The target is a bacterial transcriptional regulator of the Fur family: MINYTDELRRHNLKATPQRLAISNALHSCGHINIDTLYELMLKKFASISLATIYKNVHLMLENSYIQEVKIPQSKTVYELTKTYHSHLVCTKCGEVEDIKLNMKPILSEVNSNSSFEISKTDVVLSGTCKNCQ

The starting design is a 92-residue minibinder: SKKEFLKRVANKLLKKYPDPATQKRIKKIFSFFGFFLRLEDEFEELDEDEIVKLAEKVLEATEGDEELENNEDAFLDKVLEIYKEFIRKRNQ

Here is the predicted structure of the unmutated complex.
């Protein structure tokens, strides 16, 4: 079990038992929607409310502790914020796979054509996973 | 922006219901709708009339309920319950 106390505090979040459990659920699943997260949390906290899950996920998003991954025609999933990475989405089964792309050539092209300071990149690639080929 | 849209809809409801206790509940409901803008994919698709209907369902379901007035988590749980049922019926 990974201790997320310092990471939560680095994102201006108090390290509560529920937030630590949410952090570990996100780590174990990689990508999870809010309803599935609630089901997992009920196994650890029998009295936890859906309201508590919504409040914590909202705060974690606001403090960039987690990120949302929008999936076409599917429920949004959430992941712990990591070093930059991109996502592969299977259009047949909905599996989400992380991929680390070299963004330097893309950002260099943007910098050559724009004076914007890029603060965030979001890349999602749709295709067919190995299991659905 | 969608946040500005929600503020305008909330203001319409605040004008419709001048009672201070009801206005307090309207403000709480719309603060939770702010959560839904980001956390609920289908909430963004609701038009003004649908948001008003949803809010009025919550007002009716919570009227006179002292426990819900004193417990923010219970109130949000009720809002979520009503929202999910509203969306389920909308999709049929």
């Amino acid at each position: 079990m990974i201790n997320y106390t310092d990471e939560l505090r680095r994102h201006n979040l108090k390290a509560t038992p529920q937030r630590l459990a949410i952090s570990n659920a996100l780590h174990s699943c990689g990508h999870i929607n809010i309803d599935t997260l609630y089901e997992l949390m009920l196994k650890k906290f029998a009295s936890i409310s859906l309201a508590t899950i919504y409040k914590n996920v909202h705060l974690m998003l606001e403090n960039s502790y987690i990120q949302e991954v929008k999936i076409p025609q599917s429920k949004t999933v959430y992941e712990l914020t990591k070093t930059y990475h991109s996502h592969l989405v299977c259009t047949k089964c909905g599996e989400v796979e992380d991929i680390k792309l070299n963004m330097k050539p893309i950002l260099s092209e943007v910098n050559s054509n724009s004076s914007f300071e890029i603060s965030k990149t979001d890349v999602v690639l749709s295709g067919t996973c190995k299991n659905c080929q | 922006s969608k946040k500005e849209f929600l503020k305008r809809v909330a203001n319409k409801l605040l004008k419709k219901y001048p009672d201070p206790a009801t206005q307090k509940r309207i403000k709480k409901i719309f603060s939770f709708f702010g959560f839904f803008l980001r956390l609920e994919d289908e909430f963004e698709e609701l038009d003004e009339d649908e948001i008003v209907k949803l809010a009025e369902k919550v007002l009716e379901a919570t009227e006179g309920d002292e426990e819900l007035e004193n417990n923010e988590d219970a109130f949000l749980d009720k809002v979520l319950e009503i929202y999910k049922e509203f969306i389920r019926k909308r999709n049929q």

The site centers on the target helix bearing Leu50, Ala51, Tyr54, Lys55, Val57 and His58, with the charged Asp35, Glu62, Glu68 and Lys70 around it. The binder meets it mainly with helices 2 and 6. All structures and effects on binding are computed, so they are plausible estimates rather than measurements. Each round mutates the parent, meaning the best design so far.

Round 1 introduces L76F/K84R in helix 6. Binder Leu76 rests on target Ala51 and Lys55, while Lys84 forms a salt bridge with target Asp35 and a hydrogen bond to Tyr54. Predicted association is favored over the starting design, and the variant becomes the parent. Phe76 lies across target Leu50, Ala51 and Tyr54, and Arg84 keeps the lysine's partners. Broader nonpolar coverage or arginine's versatile hydrogen bonding could be responsible.

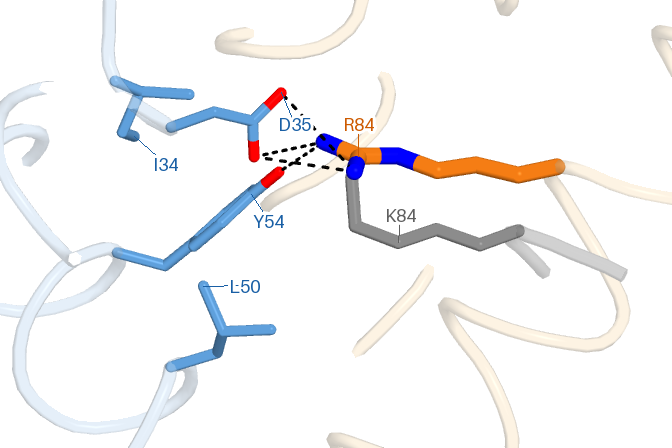
K84R near target Asp35 and Tyr54, with the old side chain gray, the new one orange and target residues blue. Throughout, dashed lines are the polar contacts of just the one model drawn; the text counts only contacts that most of the models share.

Round 2 makes F35I in helix 2, where the binder's phenylalanine contacts target Lys55 and His58. The mutation is a predicted gain for binding and is carried forward. Ile35 touches target Tyr54 and His58, and binder Leu39 now reaches target Val57 and His58. The smaller side chain may let the helices settle together.

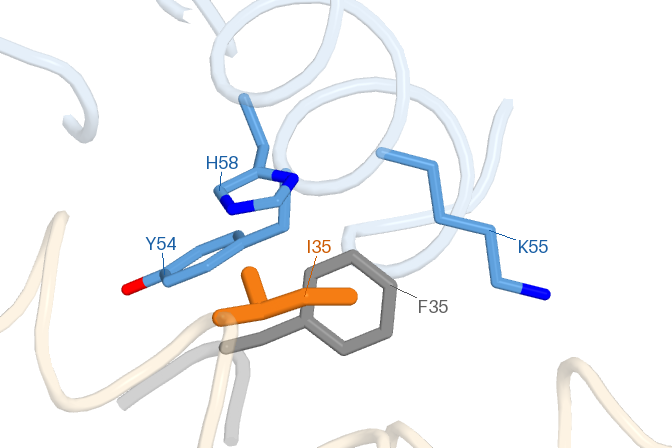
F35I beside target Tyr54, Lys55 and His58.

Round 3 tests D73Q in helix 6. Binder Asp73 touches target Ala51 and pairs with Lys55. Binding is expected to be far weaker than the parent's. Gln73 contacts target Ser49 and Ala51 and hydrogen-bonds to Thr52, but has no salt bridge. Its extra length may fit poorly here, perhaps compounded by the lost charge.

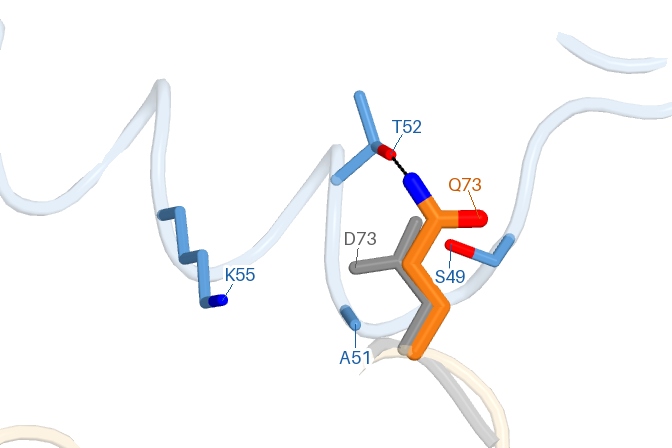
D73Q among target Ser49, Ala51, Thr52 and Lys55.

Round 4 replaces the same partner of target Lys55 through D73W. With this mutation installed, the binder is predicted to be greatly inferior. It cannot be placed reliably on the target, so its contacts are unknown. The indole is plausibly too bulky for the start of the target helix.

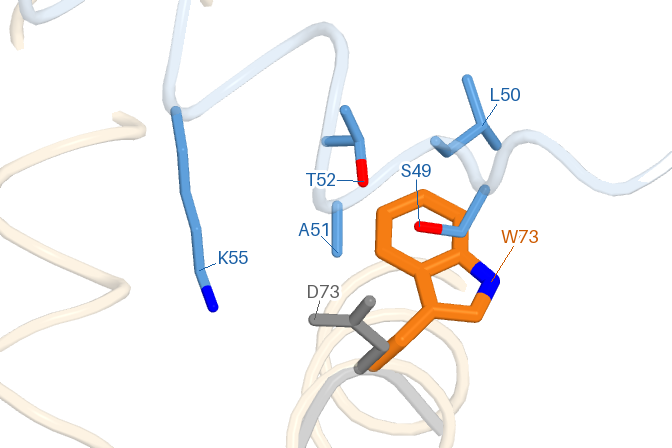
D73W laid onto the parent's pose, near target Ser49, Ala51, Thr52 and Lys55.

Round 5 introduces L39W in helix 2, where the binder's leucine nestles among target Tyr54, Val57, His58 and Tyr78. Modelled association is strongly disfavored relative to the parent. No dependable bound arrangement emerges, suggesting that a hollow suited to leucine cannot hold tryptophan.

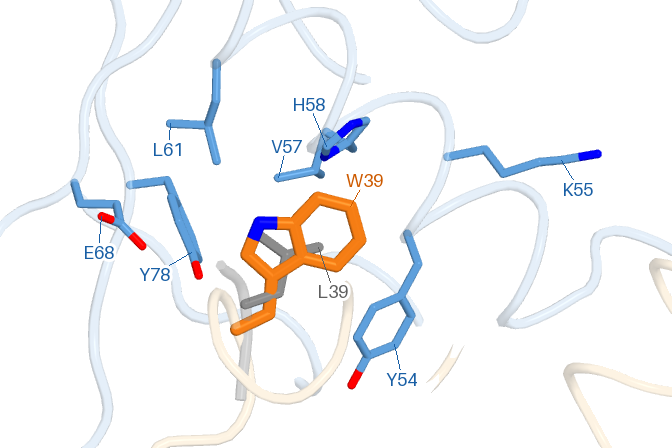
L39W with target Tyr54, Val57, His58 and Tyr78.

Round 6 combines G34N/F76V. Binder Gly34, in helix 2, only grazes target His58, while Phe76 covers target Ala51 and Tyr54. The pair is a large computed loss for binding. Asn34 has no stable contact, and Val76 retains only Ala51. Valine's short reach and low helix propensity may contribute, although the asparagine could also be responsible.

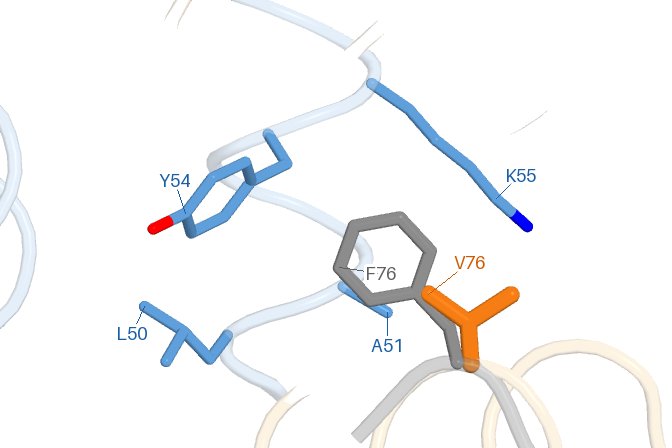
F76V beside target Leu50, Ala51, Tyr54 and Lys55.

Round 7 tests E40G/L80V. Binder Glu40, in the loop after helix 2, lies against target Tyr54 and hydrogen-bonds to it; Leu80, in helix 6, contacts target Leu50 and Tyr54. We would expect weaker binding than the parent's. Gly40 loses hold of the tyrosine, whereas Val80 keeps the leucine's partners and adds Ala51. This points toward the missing glutamate, without isolating it.

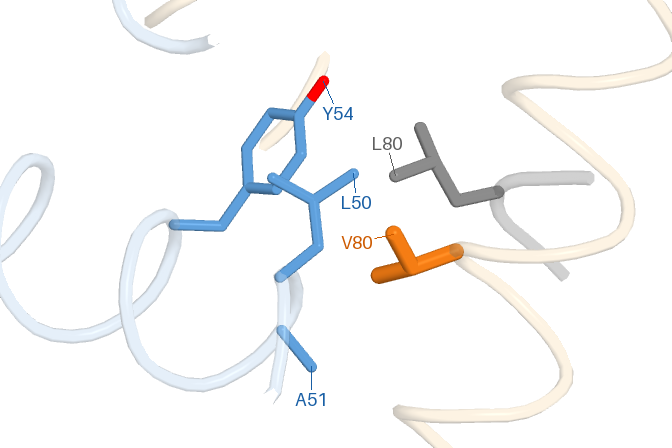
L80V against target Leu50, Ala51 and Tyr54.

Round 8 makes F36L in helix 2, where the parent's phenylalanine has no persistent target contact. The resulting binder is predicted to be superior and becomes the parent. Leu36 reaches target Tyr54, and binder Asp73 gains a hydrogen bond to target Thr52, although contacts with target Leu61 and Tyr78 lapse. A flexible aliphatic side chain seems to fit beside the tyrosine more readily than a rigid ring.

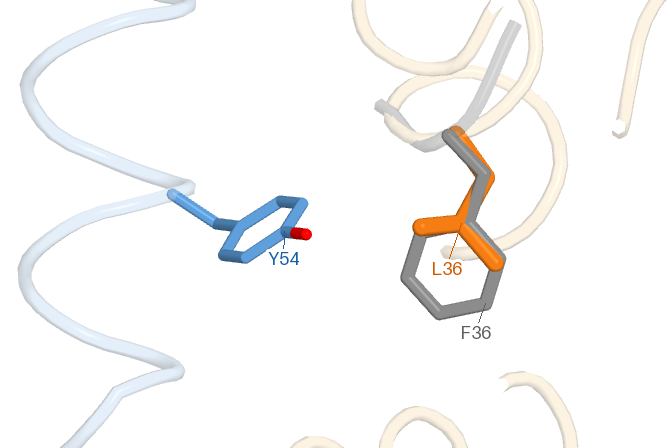
F36L next to target Tyr54.

Round 9 introduces E67A/F76E. Binder Glu67, in helix 5, makes no regular target contact, while Phe76 lies on target Ala51, Tyr54 and Lys55. Computed association is favored over the parent, and both mutations are kept. Ala67 stays off the interface; Glu76 forms a salt bridge with target Lys55 as binder Glu72 gives up its own. Better charge pairing is a likely explanation, but alanine may also stabilize its helix.

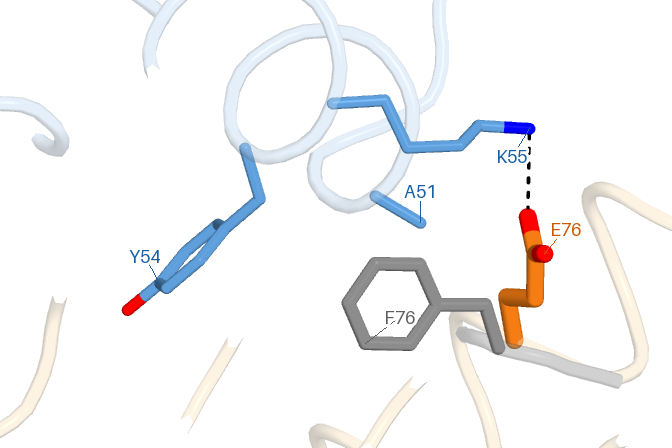
F76E near target Ala51, Tyr54 and Lys55.

Round 10 tests R84F, replacing the binder arginine that links target Asp35 and Tyr54. This is a predicted loss for binding. Phe84 merely brushes target Leu50 and Tyr54, and binder Asp77 loses its hydrogen bond to the Leu50 backbone. A nonpolar ring apparently cannot stand in for the arginine's salt bridge and hydrogen bond.

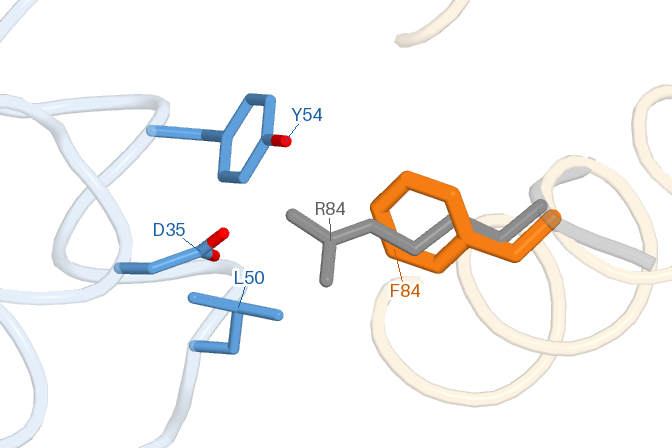
R84F with target Asp35, Leu50 and Tyr54.

Round 11 combines F32L/D41E. Binder Phe32, in helix 2, rests on target Ala51 and Tyr54, and Asp41, in helix 3, pairs with target Lys70. Expected binding is on par with that of the parent, which is retained. Glu41 preserves the salt bridge, while Leu32 loses consistent contact and binder Asp73 releases target Lys55. The contacts do not explain why these losses cost so little.

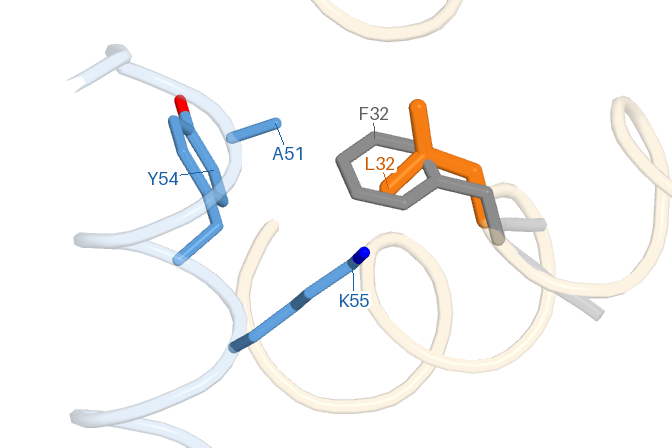
F32L near target Ala51, Tyr54 and Lys55.

Round 12 makes F32V/I35S. Binder Phe32 contacts target Ala51 and Tyr54, and Ile35 spans target Tyr54, Lys55 and His58. With both installed, the binder is modelled as markedly inferior. Val32 disengages, and Ser35 keeps only His58, now with a hydrogen bond. Since losing the Phe32 contacts is tolerated in round 11, the missing nonpolar bulk at position 35 is the likelier cause.

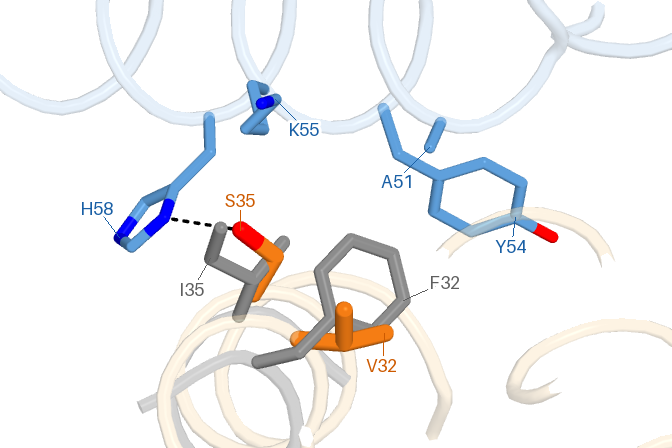
F32V/I35S facing target Ala51, Tyr54, Lys55 and His58.

Round 13 introduces L39I at the binder leucine seated on target Tyr54, Val57 and His58. Predicted association is about level with the parent, so leucine stays. Ile39 holds the same partners and adds target Ile34, while binder Asp77 loses its bond to the target Leu50 backbone. The hollow appears to accept either shape at this size.

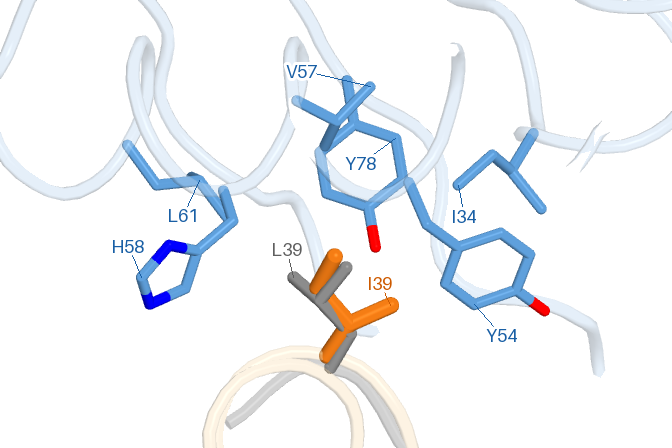
L39I among target Ile34, Tyr54, Val57 and His58.

Round 14 tests E72K/E76K in helix 6. Binder Glu72 lightly touches target Lys55, and Glu76 forms a salt bridge with it. The change is a large predicted loss for binding. Lys72 finds no lasting partner, and Lys76 only skims target Ala51. Reversing these charges probably turns attraction to Lys55 into repulsion.

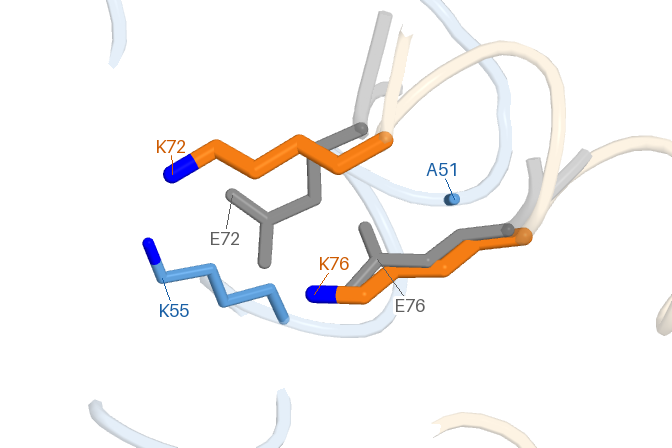
E72K/E76K near target Ala51 and Lys55.

Round 15 combines D73A/E76L, replacing binder residues that both form salt bridges with target Lys55. Binding is expected to match the parent's, and the parent stands. Ala73 and Leu76 make only glancing contacts, but binder Glu72 resumes its bridge to Lys55, which may compensate. The tolerance of alanine here suggests that size, beyond lost charge, counts against glutamine and tryptophan at position 73.

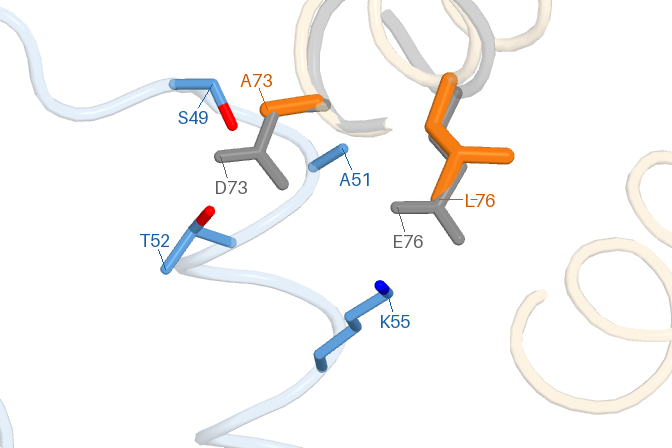
D73A/E76L with target Ser49, Ala51, Thr52 and Lys55.

Round 16 restores starting residues through I35F/R84K. Binder Ile35 lies on target Tyr54, Lys55 and His58, and Arg84 engages target Asp35 and Tyr54. The computed result is a much poorer binder. Both replacements lose Tyr54, though Lys84 keeps the salt bridge, and binder Leu39 leaves target Val57. This agrees with round 2 in suggesting that Phe35 hinders close packing, but the lysine may share the cost.

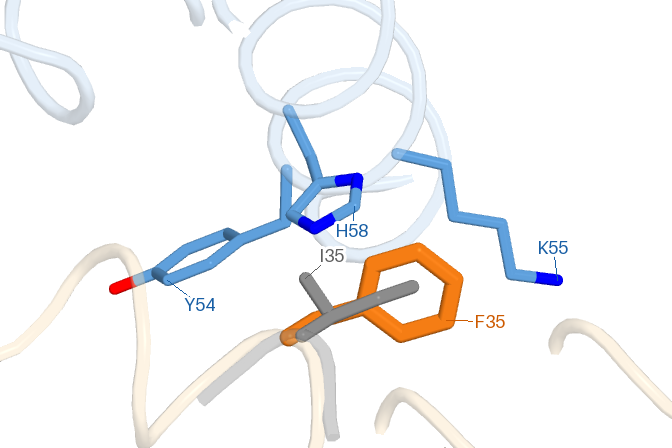
I35F beside target Tyr54, Lys55 and His58.

Round 17 makes E40R at the binder loop residue that hydrogen-bonds to target Tyr54. Modelled association is heavily disfavored relative to the parent. Arg40 still touches and bonds to the tyrosine, but binder Arg84 loses its own bond there, and Leu39 loses target Val57. The like-charged arginines may compete around Tyr54.

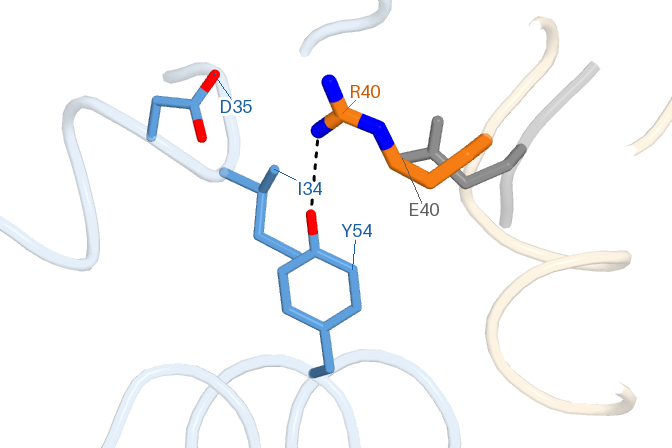
E40R near target Ile34, Asp35 and Tyr54.

Round 18 introduces E40I/R84P. Binder Glu40 and Arg84 both hydrogen-bond to target Tyr54, and the arginine also pairs with target Asp35. The prediction is a severe loss for binding. Ile40 offers the tyrosine only nonpolar contact, and Pro84 does not engage the target. The vanished polar network probably matters, and proline may also distort helix 6.

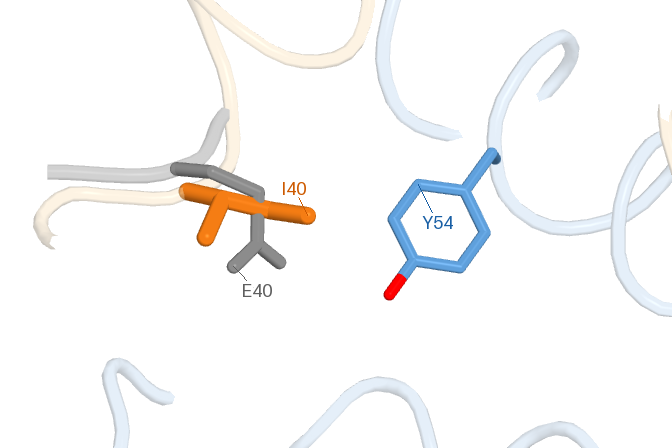
E40I next to target Tyr54.

Round 19 tests L39F, at the binder leucine contacting target Tyr54, Val57 and His58. We would expect much weaker binding than the parent's. Phe39 keeps these partners and adds target Ile34, as isoleucine does, but binder Arg38 shifts its contacts and Asp41 loses target Lys70. Taken with L39W, this suggests that an aromatic ring here displaces its neighbors.

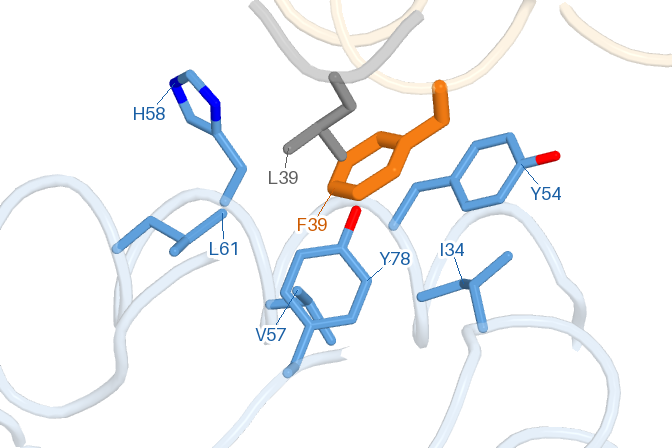
L39F among target Ile34, Tyr54, Val57 and His58.

The best design is the round 9 variant, which carries F35I/F36L/E67A/L76E/K84R relative to the start. Its interface is modelled with confidence, and its predicted binding is far better than the starting design's.

Its sequence is: SKKEFLKRVANKLLKKYPDPATQKRIKKIFSFFGILLRLEDEFEELDEDEIVKLAEKVLEATEGDEALENNEDAFEDKVLEIYREFIRKRNQ

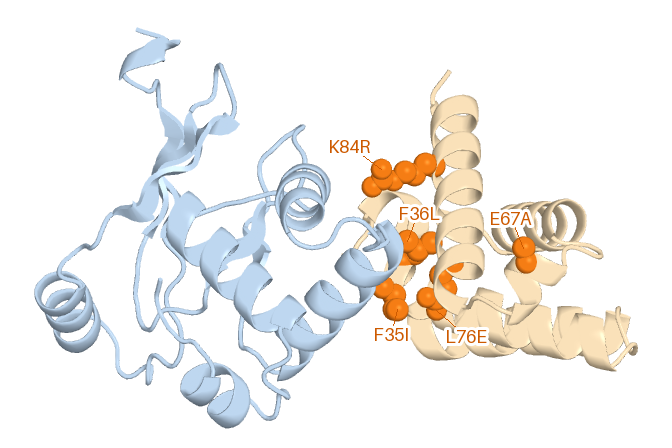
The final complex, with the target pale blue, the binder pale orange and side chains that differ from the start as orange spheres.

The predictions favor a binder that surrounds target Tyr54 and the adjoining helix face with medium-sized aliphatic side chains: isoleucine at binder position 35, leucine at 36, and leucine or isoleucine at 39. Binder Leu80 and Phe32 extend this patch, although the Phe32 contacts appear dispensable.

Around this core, they favor complementary polar groups. Binder Glu40 and Arg84 hydrogen-bond to target Tyr54, Arg84 pairs with target Asp35, and acidic residues among binder positions 72, 73 and 76 meet target Lys55, with some freedom over which does so. The best model also pairs binder Arg38 with target Glu62 and Glu68, binder Asp41 with target Lys70, and binder Asp77 with the backbone of target Leu50 and Ala51, though no round isolates their value.

On the binder, the predictions disfavor aromatic rings at 35, 36, 39 and 84, larger residues at 73, and arginine at 40. Paired mutations suggest, less certainly, avoiding serine at 35, glycine or isoleucine at 40, lysines at 72 and 76, valine at 76, and proline at 84.